# Reading a Nanobody Interface on a VRR-NUC Domain

## The surface under the binder

The surface covered here is mostly helical: greasy and aromatic side chains in the middle, charged ones around the edge, and a loop at the chain's end. It belongs to the VRR-NUC domain-containing protein from Sporomusa, and the binder is a nanobody. Structures and outcomes alike are computed, the work of a model that judges predicted interfaces; nothing here has been measured.

Target sequence: MDNFLRIQKQPEPSETEILRGIRQYLQIHGWFVIRHHQGLGSHKGLSDLTAIRNGVTVYIEVKKPKGYQSSAQKKFQADVEVHGARYILAKGIEDIKCLCDRVG

Starting binder sequence: EVKLVESGGGLVQPGGSLRLSCAASGSTSSSLFMGWYRQTPGKQRDLVADIFSSGSTNYGDSVKGRFTISRDNTKNTVYLQMNSLKPEDTAVYYCYGLWRGEGSYWGQGTQVTVSS

A model of the two together, with the target as the first chain:
Amino acid sequence: MDNFLRIQKQPEPSETEILRGIRQYLQIHGWFVIRHHQGLGSHKGLSDLTAIRNGVTVYIEVKKPKGYQSSAQKKFQADVEVHGARYILAKGIEDIKCLCDRVG
Amino acid sequence: EVKLVESGGGLVQPGGSLRLSCAASGSTSSSLFMGWYRQTPGKQRDLVADIFSSGSTNYGDSVKGRFTISRDNTKNTVYLQMNSLKPEDTAVYYCYGLWRGEGSYWGQGTQVTVSS
Repeated sequence: MDNFLRIQKQPEPSETEILRGIRQYLQIHGWFVIRHHQGLGSHKGLSDLTAIRNGVTVYIEVKKPKGYQSSAQKKFQADVEVHGARYILAKGIEDIKCLCDRVG
Repeated sequence: EVKLVESGGGLVQPGGSLRLSCAASGSTSSSLFMGWYRQTPGKQRDLVADIFSSGSTNYGDSVKGRFTISRDNTKNTVYLQMNSLKPEDTAVYYCYGLWRGEGSYWGQGTQVTVSS
């Protein structure tokens, strides 16, 4: 039995690594990206990132592949979408690629 | 430190084809994504295409259906097959990519000219 030839498991990326990759990808594609830190006075459920380009505002919540939104995060999503903003739950860089499939 | 080198540019007639290559050196890891932007003098840069490590792709509207991006799993290299070339595709094509823990990089560019 040849276990060494079958060890292909890579470490799962942390939320911080996923967030960093998303931020860099969006910046390459001309988005202005704001990193939010939760603290006193923060809106409850506030997403990790806000991305802005050409008057379009997108709120981005980053989770590990098996992660999920809290109830506060789900309410925040609903609130921003009702007010016309976009919201993406991103579990990897590819989840935001739809923001970059347009070219001027 | 990663270095990107583009090749395959040149002069071609309308309706012709070219294949660009972008080879990355200086990293032992695969890129998270690699791709191409193009720049015409006096105009803003256009997204051409990019490709993620998964093989998932993204294309600019003006090149969809004519250009195909691909990657070589073994060589840290991305390719751009450009078919049905038009004079509007004339530009300097810049390769870019992102490497985990190293950041993003841009190549020096390769000229593509589509002209009778």

Residues are numbered straight along each chain, so the binder's numbers follow no antibody scheme.

In the starting model, binder Phe33 and Phe52 pack on target Tyr25, with Phe33 also reaching Ile28 and Phe52 reaching Ile93, Glu94 and Lys97. Binder Asp50 hydrogen-bonds to Tyr25 and His29. From CDR3, Tyr96 lies on Ile28, Leu98 on Gln24, and Arg100 pairs with Glu17. Each round below changes the best design so far, which at first is this one.

## Around Glu17, Tyr25 and Gln24

If we introduce Arg100Tyr + Gly101Asp in CDR3, does binding go down?

Prediction: Yes, it drops a long way, and the starting design stays the best so far. Arg100 forms a salt bridge with target Glu17, while Gly101 has no steady contact. The model finds no placement it trusts for the variant, so its new contacts can't be read. A likely reason is that tyrosine has no positive charge to offer Glu17, though the two mutations aren't separated.

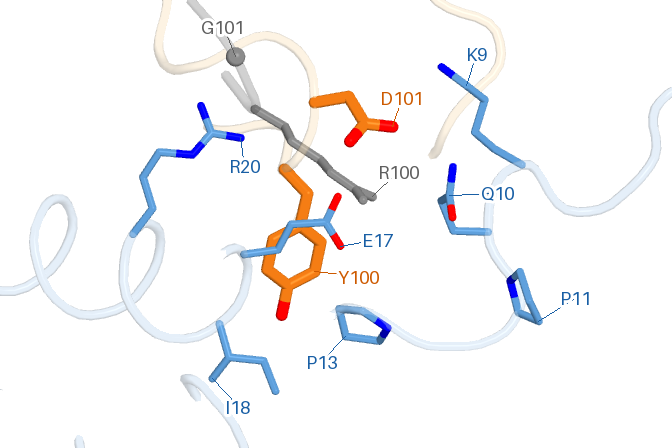
Close-up of Arg100Tyr + Gly101Asp, old side chains gray, new ones orange and target residues blue, including Gln10, Pro13 and Glu17. Here and below, any dashes link polar atoms that lie close in one sampled model; the text counts only contacts that most of the models share.

We are deciding which designs to keep. Should the variant with Asp50Asn + Phe52Tyr in CDR2 and Tyr96Lys in CDR3 bind the target worse than the best design so far?

Prediction: Yes, far worse than the reference, which is kept. All three positions matter in the starting model: Asp50 hydrogen-bonds to Tyr25 and His29, Phe52 packs across Tyr25, Ile93, Glu94 and Lys97, and Tyr96 covers Ile28. The variant's pose is too uncertain to show what replaces them. Lysine probably suits the spot over greasy Ile28 poorly, but the blame can't be divided.

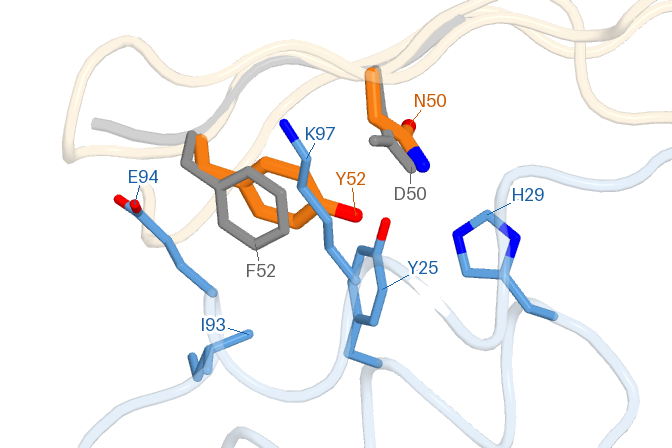
Close-up of Phe52Tyr and Asp50Asn, the variant laid onto the earlier design's pose, with target Tyr25, His29, Ile93, Glu94 and Lys97.

Does the variant with Ser56Arg in CDR2 and Leu98Val in CDR3 retain less affinity for the target than the best design so far?

Prediction: Yes, it retains much less, and the starting design remains in place. Ser56 only grazes Glu94 and Lys97, and Leu98 packs on Gln24. No reliable pose emerges for the variant. Arginine may be too bulky here and sits close to like-charged Lys97, but the old contacts are too modest to explain so large a fall.

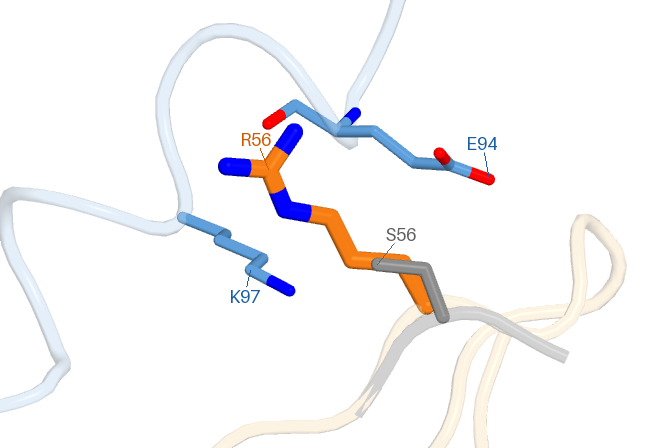
Close-up of Ser56Arg, the variant laid onto the earlier design's pose, with target Glu94 and Lys97.

## From CDR1 across to Gln24 and His29

How does Ser29Phe in CDR1 with Leu98Tyr in CDR3 look for binding?

Prediction: Poor; binding deteriorates, and the starting design is kept. Position 29 has no steady contact before or after. Leu98 leaves Gln24, and Tyr98 packs on target Lys75 instead, because the whole binder settles in a different pose. Tyrosine's extra bulk may not fit where leucine sat, though the contacts alone don't prove it caused the shift.

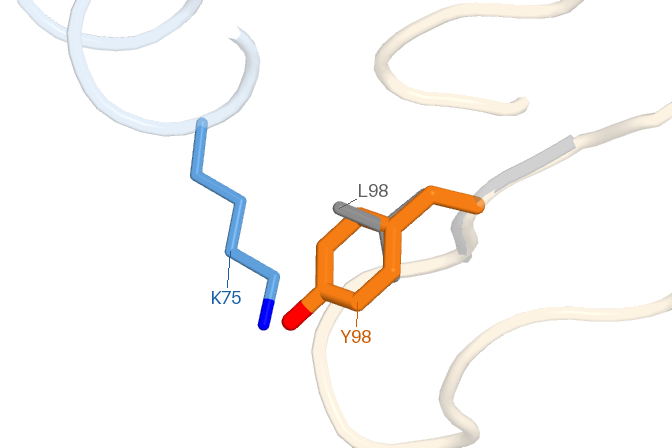
Close-up of Leu98Tyr, the old binder laid onto the new pose, with target Lys75.

If we introduce Asp50Glu in CDR2 and Ser104Ile in CDR3, does binding go down?

Prediction: No, it goes up, and this variant becomes the best design so far. Glu50 keeps everything Asp50 had: hydrogen bonds to Tyr25 and His29, and packing on Tyr25. The visible change is at 104, where serine merely brushed Gln24 and Ile28 and isoleucine now packs on both. A larger, greasier side chain plausibly suits Ile28, but the mutations arrived together, so neither earns the credit alone.

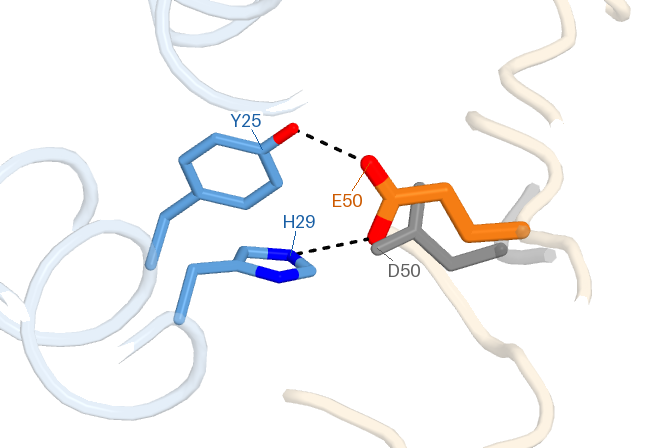
Close-up of Asp50Glu with target Tyr25 and His29.

## The Glu94 and Lys97 edge, and the helix beside it

The next candidate carries Ser54Ile + Ser56Pro in CDR2 and Arg100Pro in CDR3. Should it bind the target worse than the best design so far?

Prediction: Yes, far worse than the reference, so the Glu50 and Ile104 design stays. Before the change, Ser54 hydrogen-bonds to Glu94 and Ser56 to Lys97. Arg100 pairs with Glu17, packs on Pro13 and hydrogen-bonds to the backbone of Pro11. The variant has no dependable pose. Isoleucine and proline side chains can neither hydrogen-bond nor carry charge, which probably strips this edge of its polar partners.

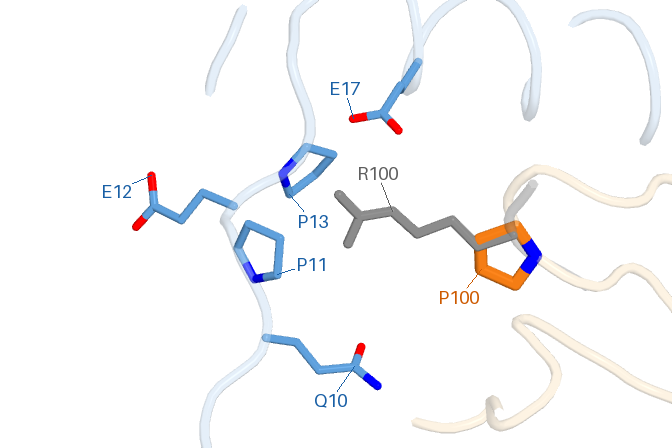
Close-up of Arg100Pro, the variant laid onto the earlier design's pose, with target Gln10, Pro11, Glu12, Pro13 and Glu17.

Does the variant with Ser54Leu + Asn58Ser in CDR2 and Ile104Val in CDR3 retain less affinity than the best design so far?

Prediction: Yes, it retains less, and the reference is unchanged. Leu54 loses serine's hydrogen bond to Glu94 and just skims it. Ser58 touches only Lys97, where Asn58 also brushed Tyr25, Cys100 and target Asp101. Val104 still packs on Gln24 and Ile28. Ser56 picks up a hydrogen bond to Glu94, evidently not enough to compensate. Greasy leucine beside a charged glutamate is a plausible part of the loss.

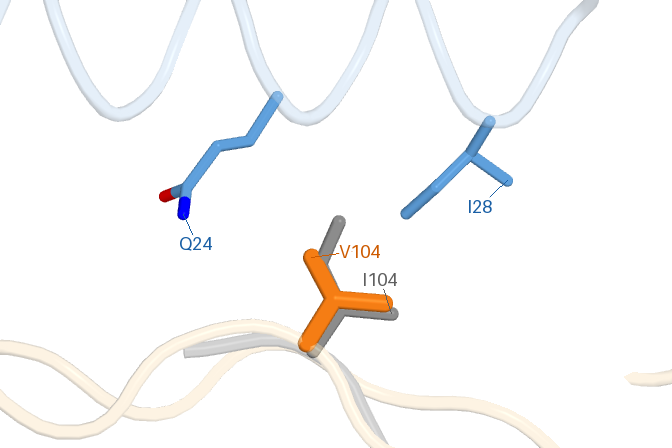
Close-up of Ile104Val with target Gln24 and Ile28.

How does Phe33Ile in CDR1, with Asn58Lys in CDR2 and Tyr96Arg in CDR3, look for binding?

Prediction: Very poor; binding falls sharply, and the best design so far stands. Phe33 packs on Tyr25, Ile28 and Ile93, Tyr96 packs on Ile28, and Asn58 makes only light contacts. The model can't place the variant with confidence. Two aromatic side chains disappear from around Ile28 at once, which may explain much of the fall, but Lys58 can't be cleared.

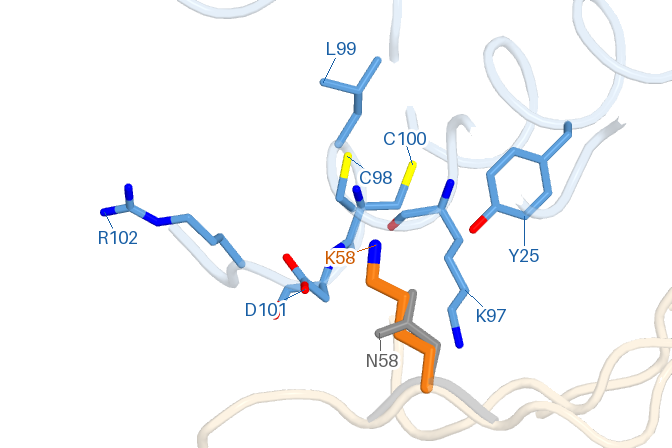
Close-up of Asn58Lys, the variant laid onto the earlier design's pose, with target residues including Tyr25, Lys97, Cys100 and Asp101.

## The Gln10 loop and the helix behind it

If we introduce Ser29Phe in CDR1, Tyr59Val in CDR2 and Gly101Asp in CDR3, does binding go down?

Prediction: No, it goes up, and all three mutations are carried forward in a new best design so far. Phe29 now packs on target Gln10, where Ser29 touched nothing steadily. Val59 grazes target Asp101 just as Tyr59 did. Binder Asp101 sits near Glu17, a like charge that would not be expected to help. The added surface of Phe29 is the likeliest visible reason, though no variant isolates it.

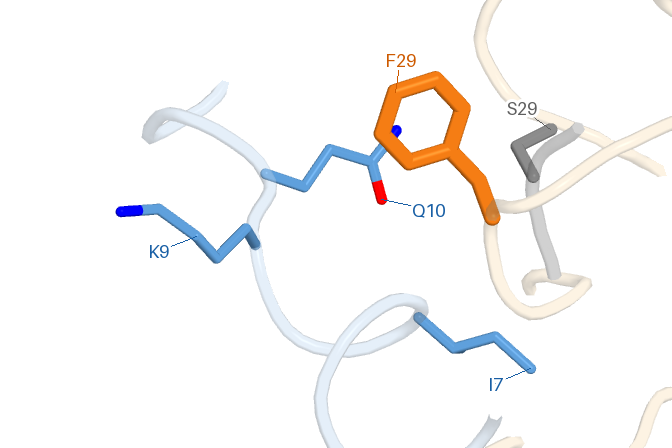
Close-up of Ser29Phe with target Ile7, Lys9 and Gln10.

Now take Phe52Tyr + Asn58Asp in CDR2 with Gly103Ser in CDR3. Should this variant bind the target worse than the best design so far?

Prediction: Yes, far worse than the reference, which is kept. Phe52 packs on Tyr25, Ile93, Glu94 and Lys97. Asn58 now hydrogen-bonds to Tyr25 and to the backbone of Lys97, and packs on target Asp101; Gly103 only brushes Gln24. No trustworthy pose appears for the variant. Asp58 would bring a negative charge up to target Asp101, a plausible source of trouble, but not one shown separately.

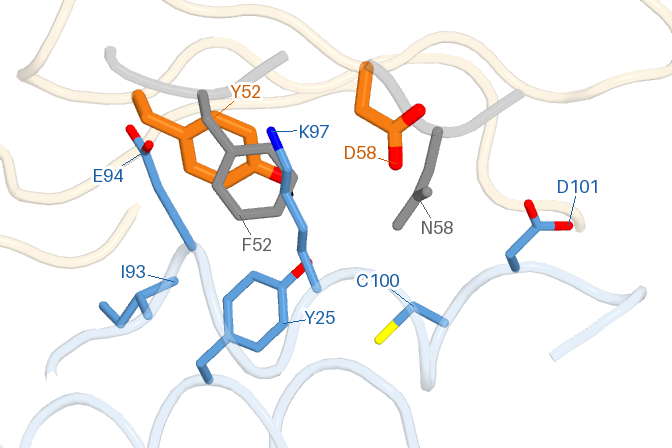
Close-up of Phe52Tyr and Asn58Asp with target Tyr25, Ile93, Glu94, Lys97, Cys100 and Asp101.

Does the variant with Glu50Asp in CDR2 and Arg100Tyr in CDR3 retain less affinity than the best design so far?

Prediction: Yes, it retains less, and Glu50 and Arg100 stay. Asp50 keeps the contacts with Tyr25 and His29. Arg100 packed on Gln10, Pro13 and Glu17 and hydrogen-bonded to the backbone of Pro11. Tyr100 keeps that packing, adds Ile18, and hydrogen-bonds to the backbone of Ile93, while its own backbone bonds to Gln10 and Arg20. Phe29 and Ser30 also gain contacts, with Pro11 and Gln8. Against this, framework Tyr37 lets go of His29, and Arg45 loses its hydrogen bond to the backbone of Ile28. Those losses may outweigh the gains, but the contacts don't settle it.

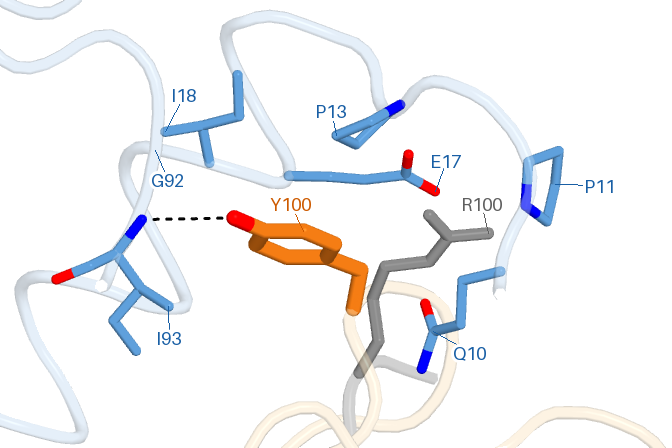
Close-up of Arg100Tyr with target residues including Gln10, Pro13, Glu17, Ile18 and Ile93.

How does Phe33His in CDR1, with Leu98Thr + Asp101Arg in CDR3, look for binding?

Prediction: Poor; binding deteriorates, and the best design so far holds its place. His33 still packs on Tyr25 and Ile93 but not Ile28. Thr98 moves from Gly21 and Gln24 to Ile28. Arg101 gains a salt bridge with Glu17, yet Leu32 no longer packs on Ile93 and Asn58 loses its hydrogen bond to Tyr25. Histidine is more polar than phenylalanine and probably a weaker match for this greasy patch; the new salt bridge does not rescue the set.

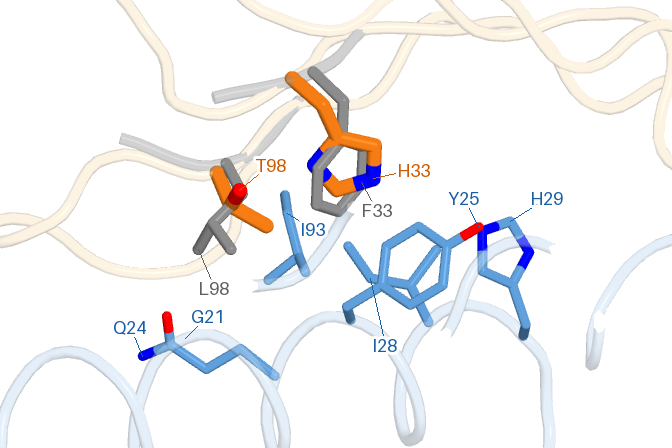
Close-up of Phe33His and Leu98Thr with target Gly21, Gln24, Tyr25, Ile28, His29 and Ile93.

If we introduce Thr28Ile in CDR1 and Arg100Tyr in CDR3, does binding go down?

Prediction: Yes, it drops, and neither mutation is kept. Binder Ile28 forms a backbone-to-backbone hydrogen bond with Gln8, as does Ser30, and Phe29 adds Pro11. Tyr100 packs on Pro13, Glu17 and Ile18, and its backbone bonds to Gln10 and Arg20. Tyr37 stops packing on His29 but hydrogen-bonds to the backbone of target Ile28, where Arg45 loses its own bond. Asn58 also loses Tyr25. Swapping charged arginine for neutral tyrosine near Glu17 may contribute, though the mixed contacts leave the cause open.

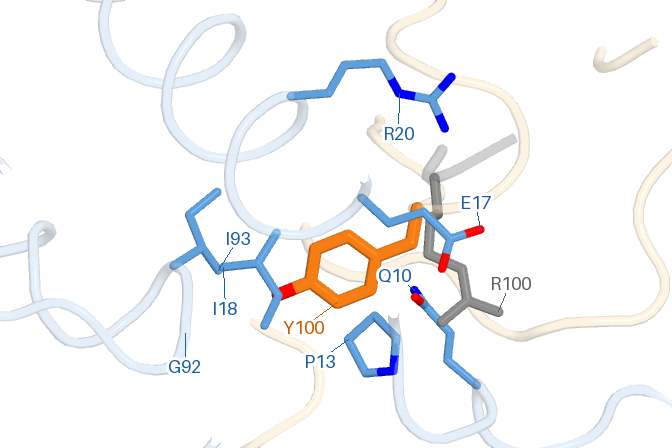
Close-up of Arg100Tyr with target residues including Gln10, Pro13, Glu17, Ile18, Arg20 and Ile93.

## The center: Tyr25, His29 and Ile93

Consider Ser30Met + Phe33Tyr in CDR1 with Glu50Ile in CDR2. Should this variant bind the target worse than the best design so far?

Prediction: Yes, far worse than the reference, which stays. Ser30 barely meets Ile7, but Phe33 packs on Tyr25, Ile28 and Ile93, and Glu50 hydrogen-bonds to Tyr25 and His29. The variant yields no pose worth reading. Isoleucine cannot make Glu50's hydrogen bonds, a likely weakness, although Tyr33 and Met30 changed at the same time.

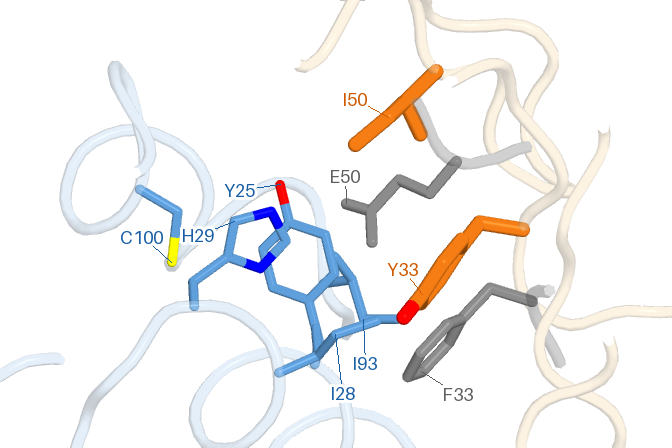
Close-up of Phe33Tyr and Glu50Ile with target Tyr25, Ile28, His29, Ile93 and Cys100.

Does the variant with Thr28Ile in CDR1 and Glu50Asp in CDR2 retain less affinity than the best design so far?

Prediction: Yes, it retains less, and the reference is kept. Asp50 again holds Tyr25 and His29, and binder Ile28 gains the backbone bond with Gln8. Ser56 packs on Lys97, and Asn58 on His29 and Cys100. However, Tyr37 loses both its packing on His29 and its hydrogen bond to it, and Arg45 loses the backbone of target Ile28. Weaker framework support is a possible reason; which mutation brings it about is unclear.

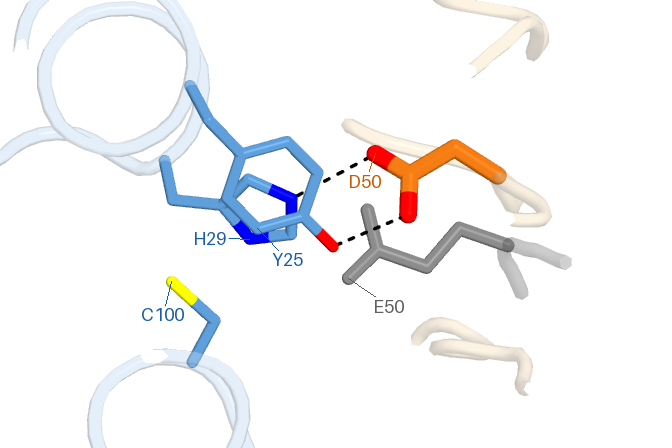
Close-up of Glu50Asp with target Tyr25, His29 and Cys100.

How does Phe29Leu + Phe33Arg in CDR1, with Tyr96Ala in CDR3, look for binding?

Prediction: Very poor; binding falls sharply, and the best design so far is unchanged. Phe29 packs on Gln10, Phe33 on Tyr25, Ile28 and Ile93, and Tyr96 on Ile28. The variant cannot be placed reliably. Arg33 would set a charge among largely greasy neighbors while Ala96 gives up an aromatic ring, so poorer packing is a fair inference for the set as a whole.

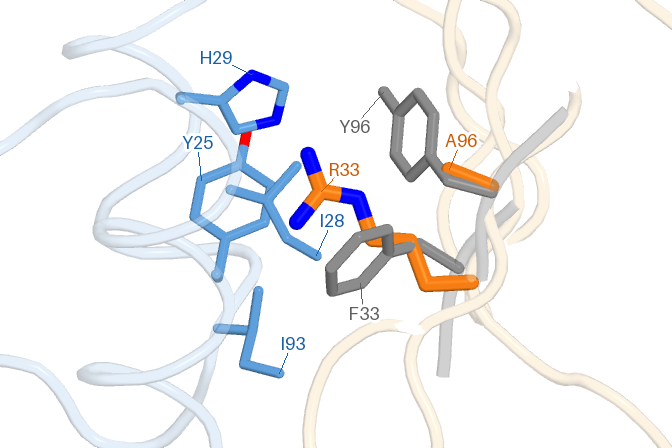
Close-up of Phe33Arg and Tyr96Ala, the variant laid onto the earlier design's pose, with target Tyr25, Ile28, His29 and Ile93.

The overall best is therefore the design carrying Ser29Phe, Asp50Glu, Tyr59Val, Gly101Asp and Ser104Ile. It is predicted to bind better than the start, and the model is moderately confident in its interface.

Final binder sequence: EVKLVESGGGLVQPGGSLRLSCAASGSTFSSLFMGWYRQTPGKQRDLVAEIFSSGSTNVGDSVKGRFTISRDNTKNTVYLQMNSLKPEDTAVYYCYGLWRDEGIYWGQGTQVTVSS

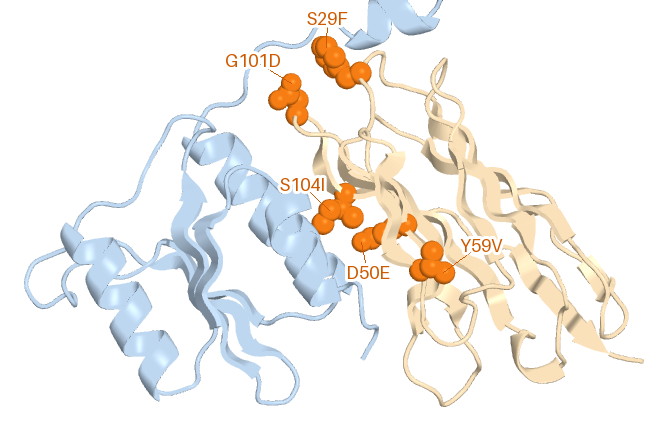
The whole final complex, target pale blue and binder pale orange, with the side chains that differ from the start as orange spheres.

## What this target wants from a binder

The predictions favor an aromatic center. Phe33 and Phe52 cover Tyr25 and Ile93, and Tyr96 covers Ile28. Every set that altered one of them fell, including those with tyrosine at 33 or 52, though none was changed alone. Charged replacements at 33 and 96 look especially unpromising.

Position 50 calls for an acid that hydrogen-bonds to Tyr25 and His29. Aspartate and glutamate both do this in the models, so the preference for glutamate is tentative. At the Glu94 and Lys97 edge, small polar Ser54 and Ser56 are favored over greasy, proline or bulky charged replacements. Asn58 is favored over serine, lysine and aspartate.

In CDR3, Arg100 is worth keeping near Glu17: tyrosine lost in each set that carried it, even with many contacts, and proline fared no better. Leu98 is preferred to valine, tyrosine or threonine, and a greasy side chain at 104 suits Gln24 and Ile28. Phe29 appears useful when it reaches Gln10, but it made no steady contact in the shifted pose. Asp101 is tolerated near Glu17 rather than explained by it.

Finally, watch the framework. Contacts from Tyr37 and Arg45 to His29 and Ile28 weakened in several losing sets, even as new ones formed elsewhere. The predictions favor mutations that add packing while leaving that support intact.